Shaping a nanobody against an HPt domain

The target was a histidine-containing phosphotransfer (HPt) domain protein from the Bacteroidota/Chlorobiota group. Its site was mostly helical, with a hydrophobic patch bordered by polar residues and a loop. No binder was made or assayed; every structure and binding effect here was computed.

Target sequence: MKTPYNYKFINTEYLYGVSENNDFLKKIFSLFKEQVQTLKKELPEFLNTKNYEDLAELIHKAKSSISIFGMTEQAESLKLLEKDIRNSLNPETYKDRIFDFISDCENAVSEIKILENTLS

Starting nanobody: QVQLVESGGGLVQAGGSLRLSCAVSGRTLSDYNMGWFRQAPGKEREFVAGILWAFDYTYVADSAKGRFTISRDNAKNSVYLQMDSLKPEDTALYYCAAVPAGRVRGAGSPSGYDYWGQGTQVTVSS

This is the structural model for those sequences.
């Protein structure tokens, strides 16, 4: 069955290239959903406590995670944010960039749930 | 440039154990998804086990489930394959492989990995 929806956040062609095994993909979807809950809690926490080393590490991990879903624009944004944080540049911009990213992750999770329902 | 060096192969009797190591140099382990593959004479290279950096998620081929475990040690910048209950059918040249952490394509396929070691021979005698 074709997917009738125009996915805006995840790249379904990329995802279909990740694995032939739907059980593997469903496991990856589950792991990402869990990670987004962690990101929603810990990214603001590290930002608010100015724990920039842990913040940069979490962003690095998140960049790798969203790349699995072909979220290329978001991955590039995180690459630049990570670089700024590690070099102590533009700290007044971190909050908006982090919350925009969290919003994109929540939208990606919603799309993953739609895609997951199309897998047999 | 990333380099991968396997070690720990050898001759072992059926039912025995071996631990393979893959030392990663030139780059940090946190930049890569890692896999173990093997190739027996006259056969195509096949997936054995893999680990996804992003989720700390390990997965193994059906032929290795319950017998083989993949792990990593970030401090030593190394990946391991613990092989237990070895069978003559496990005889092969074992390869460590790597691909940048953001590019998971053809998971469980040799085409999904960019960098390869030279391999370490495992021979299981009956």
């Amino acid at each position: 069955m074709k997917t009738p929806y125009n996915y805006k956040f995840i790249n379904t062609e990329y995802l279909y290239g990740v694995s032939e095994n739907n059980d593997f993909l469903k496991k990856i979807f589950s792991l990402f959903k869990e990670q987004v809950q962690t990101l929603k809690k810990e990214l603001p926490e590290f930002l608010n406590t100015k724990n920039y080393e842990d913040l940069a590490e979490l962003i690095h991990k998140a960049k790798s995670s969203i790349s699995i879903f072909g979220m290329t624009e978001q991955a590039e944004s995180l690459k630049l944010l990570e670089k700024d944080i590690r070099n102590s540049l533009n700290p007044e911009t971190y909050k908006d960039r982090i919350f925009d990213f969290i919003s994109d992750c929540e939208n990606a999770v919603s799309e993953i749930k739609i895609l997951e329902n199309t897998l047999s | 440039q990333v380099q991968l060096v396997e070690s720990g192969g050898g001759l072992v009797q059926a039912g025995g154990s071996l631990r393979l190591s893959c030392a990663v140099s030139g780059r940090t382990l946190s930049d890569y998804n890692m896999g173990w593959f093997r190739q027996a004479p006259g056969k195509e290279r096949e997936f054995v086990a893999g680990i996804l950096w992003a989720f700390d998620y390990t997965y193994v081929a059906d032929s290795a489930k319950g017998r083989f475990t993949i792990s990593r040690d970030n401090a030593k910048n190394s990946v391991y394959l613990q092989m237990d209950s070895l069978k003559p059918e496990d005889t092969a040249l074992y390869y460590c492989a790597a691909v940048p952490a953001g590019r998971v394509r053809g998971a469980g396929s040799p085409s999904g990995y960019d960098y390869w070691g030279q391999g370490t021979q495992v021979t299981v005698s009956s």

Numbering runs sequentially along each chain, without an antibody scheme. The starting nanobody, the first baseline, laid CDR2 across target F24, I28 and L31, while CDR3 met the backbone around target V18. Swaps were always made in the binder.

The first design swapped D to S at position 31 and A to L at position 107. D31 had grazed target H60; A107 had packed against target F24 and paired backbones with V18. Predicted affinity was lower, so the baseline stayed. S31 found no stable partner, L107 only brushed V18, and binder A54 lost its backbone hydrogen bond to target Q35. Leucine may have been too bulky here.

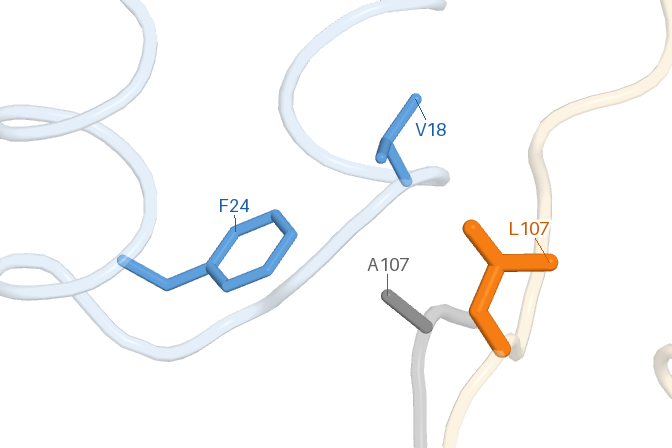
A to L at position 107 near target V18 and F24, with the old side chain gray, the new one orange and target residues blue. Throughout, dashed lines are the polar contacts of just the one model drawn; the text goes by what most predictions agree on, which may be fewer bonds.

The next design swapped F to M at position 55, A to R at 101, V to M at 104 and G to V at 106. F55 had nestled among target I28, L31, F32, Q35, S65 and I68, and A101 had grazed S64. V104 had touched target V18 and I68 and hydrogen-bonded to Y14, while G106 had paired backbones with G17 and V18. Predicted affinity decreased sharply, and the swaps were dropped. No reliable binding arrangement emerged, leaving the cause unresolved.

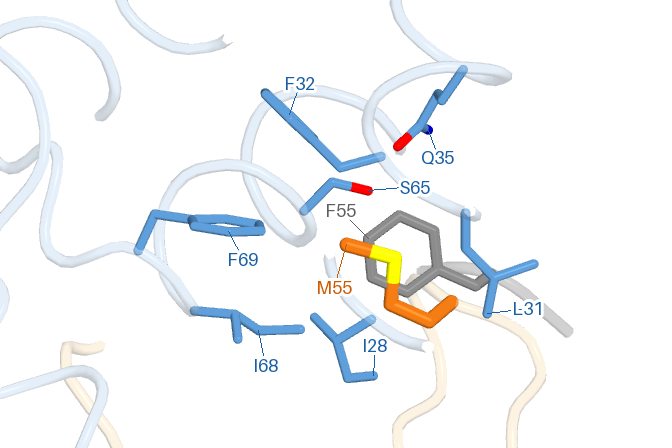
F to M at position 55 among target I28, L31, F32 and Q35.

Swapping D to E at position 56 altered a salt bridge partner of target K61. This was a predicted setback for binding and was discarded. E56 held no lasting contact, and binder A54 lost its bond to target Q35. With charge unchanged, the extra methylene probably misplaced the carboxylate.

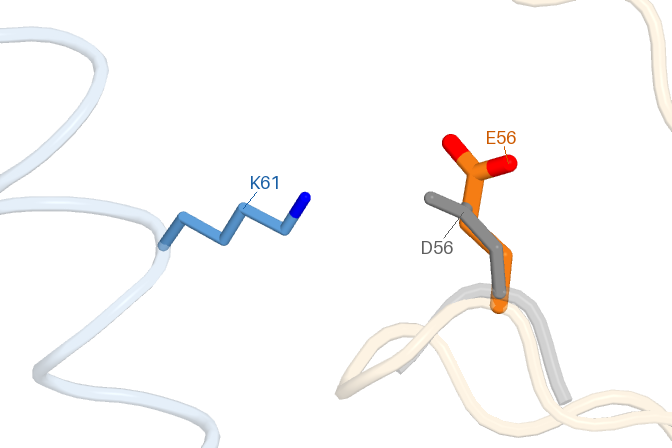
D to E at position 56 beside target K61.

Another design swapped V to I at position 104 and G to H at 108. V104 had rested on target V18 and I68; G108 had lacked a partner. Predicted affinity was higher, making this the baseline. I104 additionally reached target I28 and H108 packed against F24, although binder A107 lost its backbone bond to target V18. Fuller coverage of the hydrophobic patch likely helped, through either swap or both.

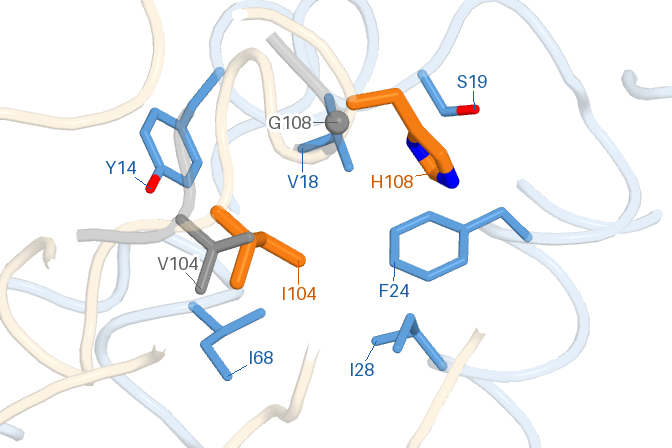
V to I at position 104 and G to H at 108 near target V18, F24, I28 and I68.

Next came W to Y at position 53, where tryptophan had lain against target H60, K61 and S64. Predicted affinity increased, and the swap was kept. Tyrosine retained those neighbors, and the backbone of binder S30 gained a hydrogen bond to target H60. The smaller ring may have let CDR1 settle closer.

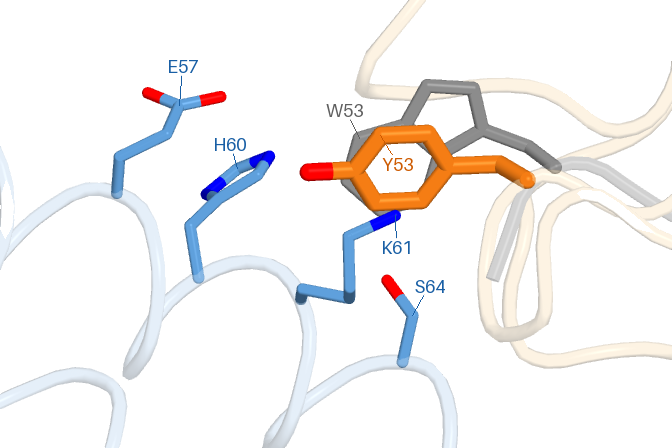
W to Y at position 53 beside target H60, K61 and S64.

Swapping Y to D at position 57 replaced a ring lying on target F24, K27 and L31. This was a major predicted setback, and the baseline stood. The complex could not be modelled reliably. A short, charged side chain presumably suited this greasy surface poorly, despite the nearby lysine.

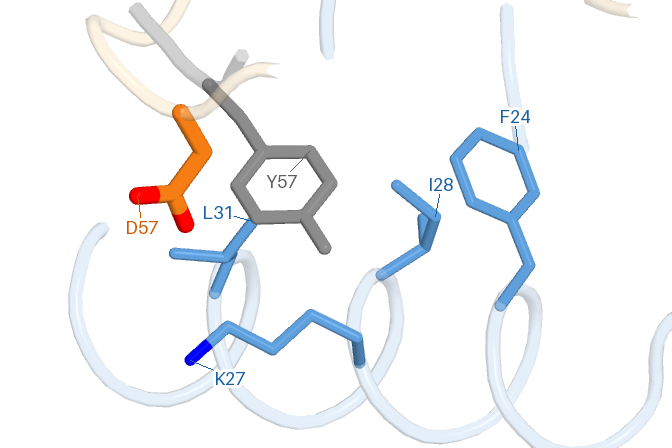
Y to D at position 57, overlaid on the baseline's pose, near target F24, K27, I28 and L31.

The following design swapped L to I at position 52 and P to S at 100. L52 had skimmed target F24 and I28; P100 had made no persistent contact. Predicted affinity was higher, and both swaps joined the baseline. I52 packed against F24, while S100 remained unengaged. Isoleucine's branching may have fitted better, though removing proline could also have relaxed CDR3.

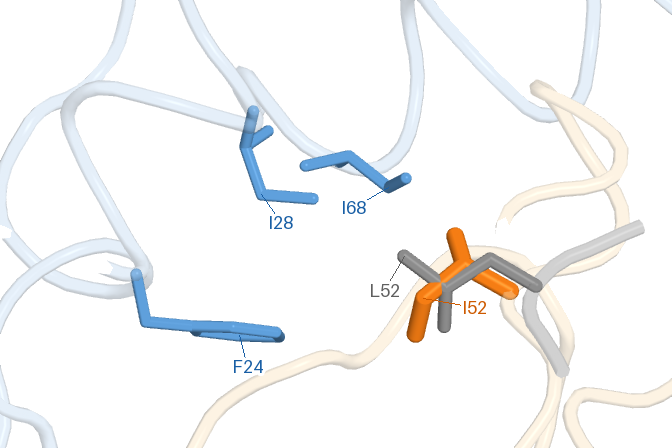
L to I at position 52 near target F24, I28 and I68.

Then came D to E at position 31, F to Y at 55, A to P at 101 and I to M at 104. D31 had hydrogen-bonded to target H60, F55 had occupied its pocket, A101 had grazed S64 and I68, and I104 had touched F24, I28 and I68. Predicted affinity was roughly maintained, so the baseline stayed. Y55 added a hydrogen bond to target S65, and the P101 and M104 backbones bonded to Y14. However, E31 only brushed H60, and binder D56 lost its salt bridge. Gains and losses apparently balanced.

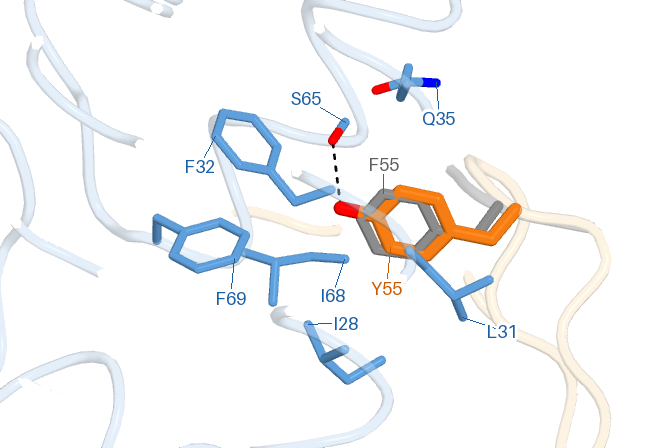
F to Y at position 55 among target I28, L31, F32 and S65.

Swapping R to K at position 105 changed a residue resting on target G17. The change was predicted to be neutral and was not adopted. Lysine touched G17 and V18, suggesting that either long, positive side chain could serve.

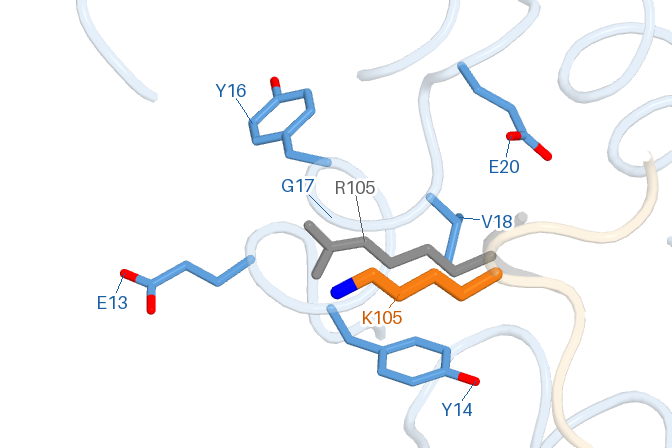
R to K at position 105 near target G17 and V18.

Another design combined T to S at position 28, Y to M at 57, V to M at 99 and R to K at 105. Binder T28 and V99 had lacked stable contacts, Y57 had covered target F24, K27 and L31, and R105 had touched G17. Predicted affinity was higher, and all four entered the baseline. M57 also reached target I28, K105 hydrogen-bonded to the backbone of target E13 and Y16, and positions 28 and 99 stayed unengaged. Flexible methionine may have followed the patch more closely, but no swap could be credited individually.

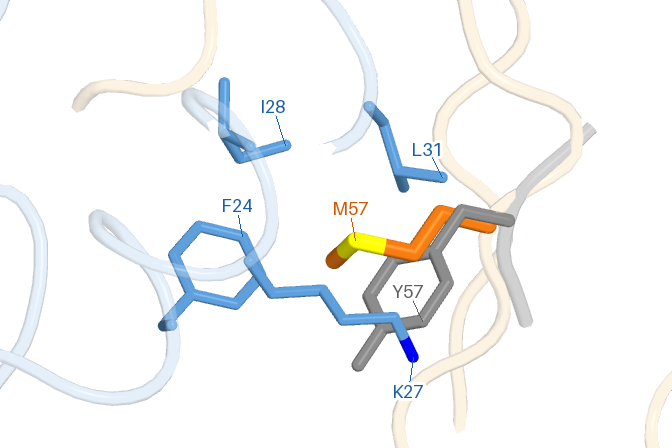
Y to M at position 57 against target F24, K27, I28 and L31.

Next were D to G at position 31 and I to M at 52, whose original residues had bonded to target H60 and packed against F24, respectively. Predicted affinity decreased greatly, and neither was kept. G31 lost contact, M52 shifted to target I68, and binder S30 lost its bonds to H60. Both ends of the interface may have loosened.

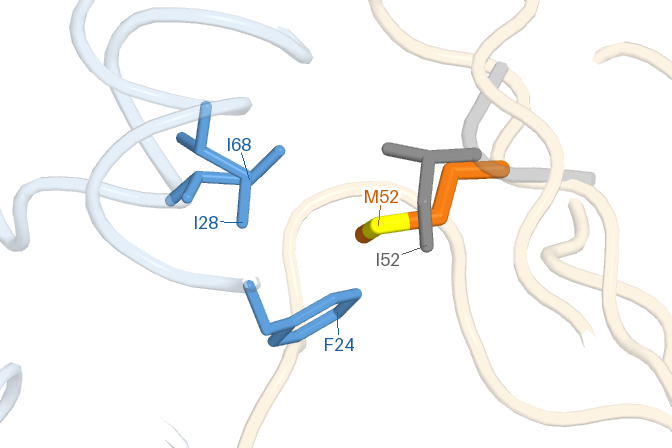
I to M at position 52 near target F24, I28 and I68.

A further design swapped D to I at position 31, D to V at 56, G to L at 102 and R to M at 103. The aspartates had engaged target H60 and K61, G102 had paired backbones with I68, and R103 had grazed I68. The combination was a large predicted setback and was discarded. I31 and M103 made only glancing contacts, V56 held none, and L102 traded the backbone bond for packing against target S64 and S67. Added hydrophobic bulk apparently could not replace the polar bonds.

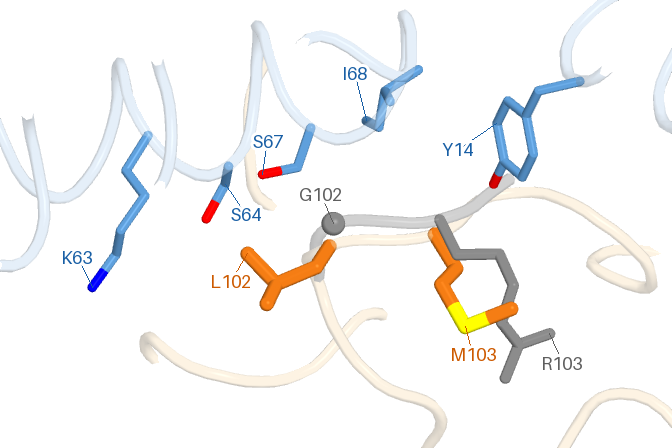
G to L at position 102 and R to M at 103 near target Y14, S64, S67 and I68.

Then came D to N at position 31 and I to L at 104. D31 had bonded to target H60, and I104 had touched V18, F24 and I68. Predicted affinity was similar, leaving the baseline unchanged. N31 only skimmed H60, while L104 added target I28. Either both swaps were tolerated or their effects cancelled.

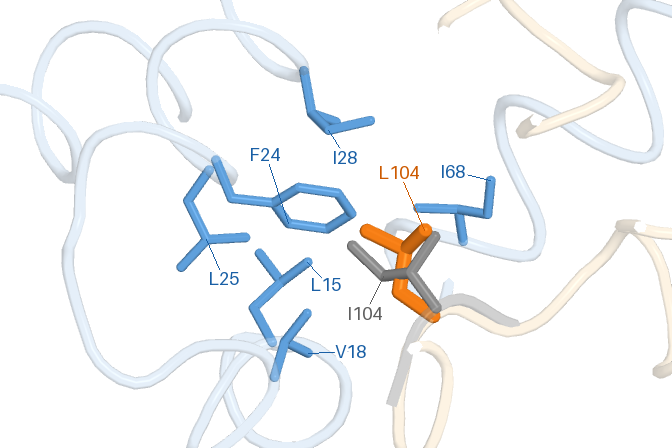
I to L at position 104 among target V18, F24, I28 and I68.

The next design swapped F to W at position 55 and A to I at 101. F55 had sat among target I28, L31, F32, Q35 and S65; A101 had brushed S64 and I68. Predicted affinity decreased steeply, and the baseline stood. W55 reached I68 and hydrogen-bonded to Q35, and I101 packed against S64. Yet binder A54 lost its bond to Q35 and I52 left target F24, suggesting that the larger residues displaced their neighbors.

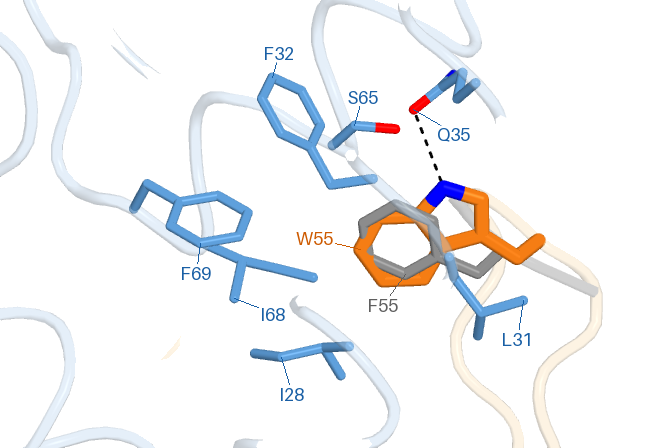
F to W at position 55 among target I28, L31, F32, Q35 and I68.

Another design swapped D to N at position 31, I to L at 52, A to P at 54 and K to Y at 105. D31 had bonded to target H60, I52 had touched F24, A54 had bonded to Q35, and K105 to the E13 and Y16 backbone. This was a severe predicted setback and was dropped. N31 grazed H60, L52 touched target F24 and I28, and Y105 rested on G17 and V18. P54 moved against target K61, and binder D56 lost its salt bridge. Proline, lacking an amide hydrogen, was a plausible but unproven cause.

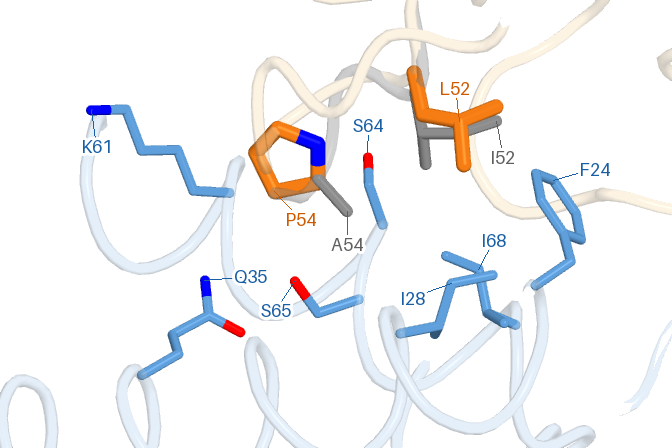
A to P at position 54 and I to L at 52 near target F24, I28, Q35 and K61.

The best design overall carried S28, I52, Y53, M57, M99, S100, I104, K105 and H108. Its interface was modelled with confidence, and its predicted binding was far better than at the start.

Final nanobody: QVQLVESGGGLVQAGGSLRLSCAVSGRSLSDYNMGWFRQAPGKEREFVAGIIYAFDMTYVADSAKGRFTISRDNAKNSVYLQMDSLKPEDTALYYCAAMSAGRIKGAHSPSGYDYWGQGTQVTVSS

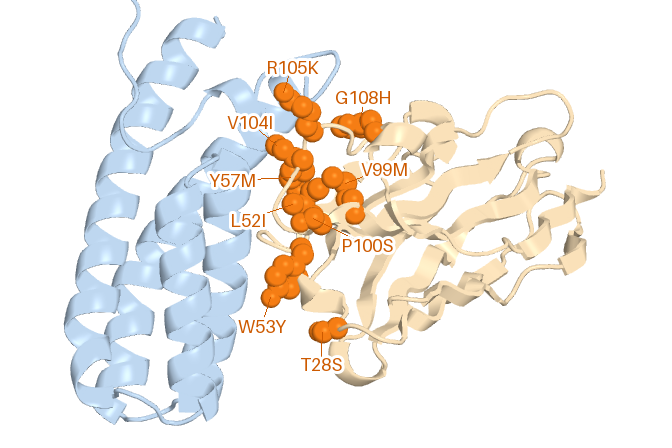
The final complex, with the target pale blue, the binder pale orange and side chains changed from the start as orange spheres.

The predictions favored covering the target's hydrophobic patch, around F24, I28, L31 and I68, without overfilling it. On the binder, this meant phenylalanine or possibly tyrosine at 55, methionine or tyrosine at 57, isoleucine at 52 and a medium-sized hydrophobic residue at 104, with Y59 and H108 flanking target F24.

At the polar rim, they favored binder Y53, S30 and D31 near target H60, aspartate at 56 for target K61, and lysine or arginine at 105 beside the target loop. Small residues at binder positions 54 and 102 preserved backbone bonds to target Q35 and I68. The clearest swaps to avoid were aspartate at 57 and glutamate at 56. Tryptophan at 55, proline at 54 and leucine at 102 were also suspect, though each was tried only alongside other swaps.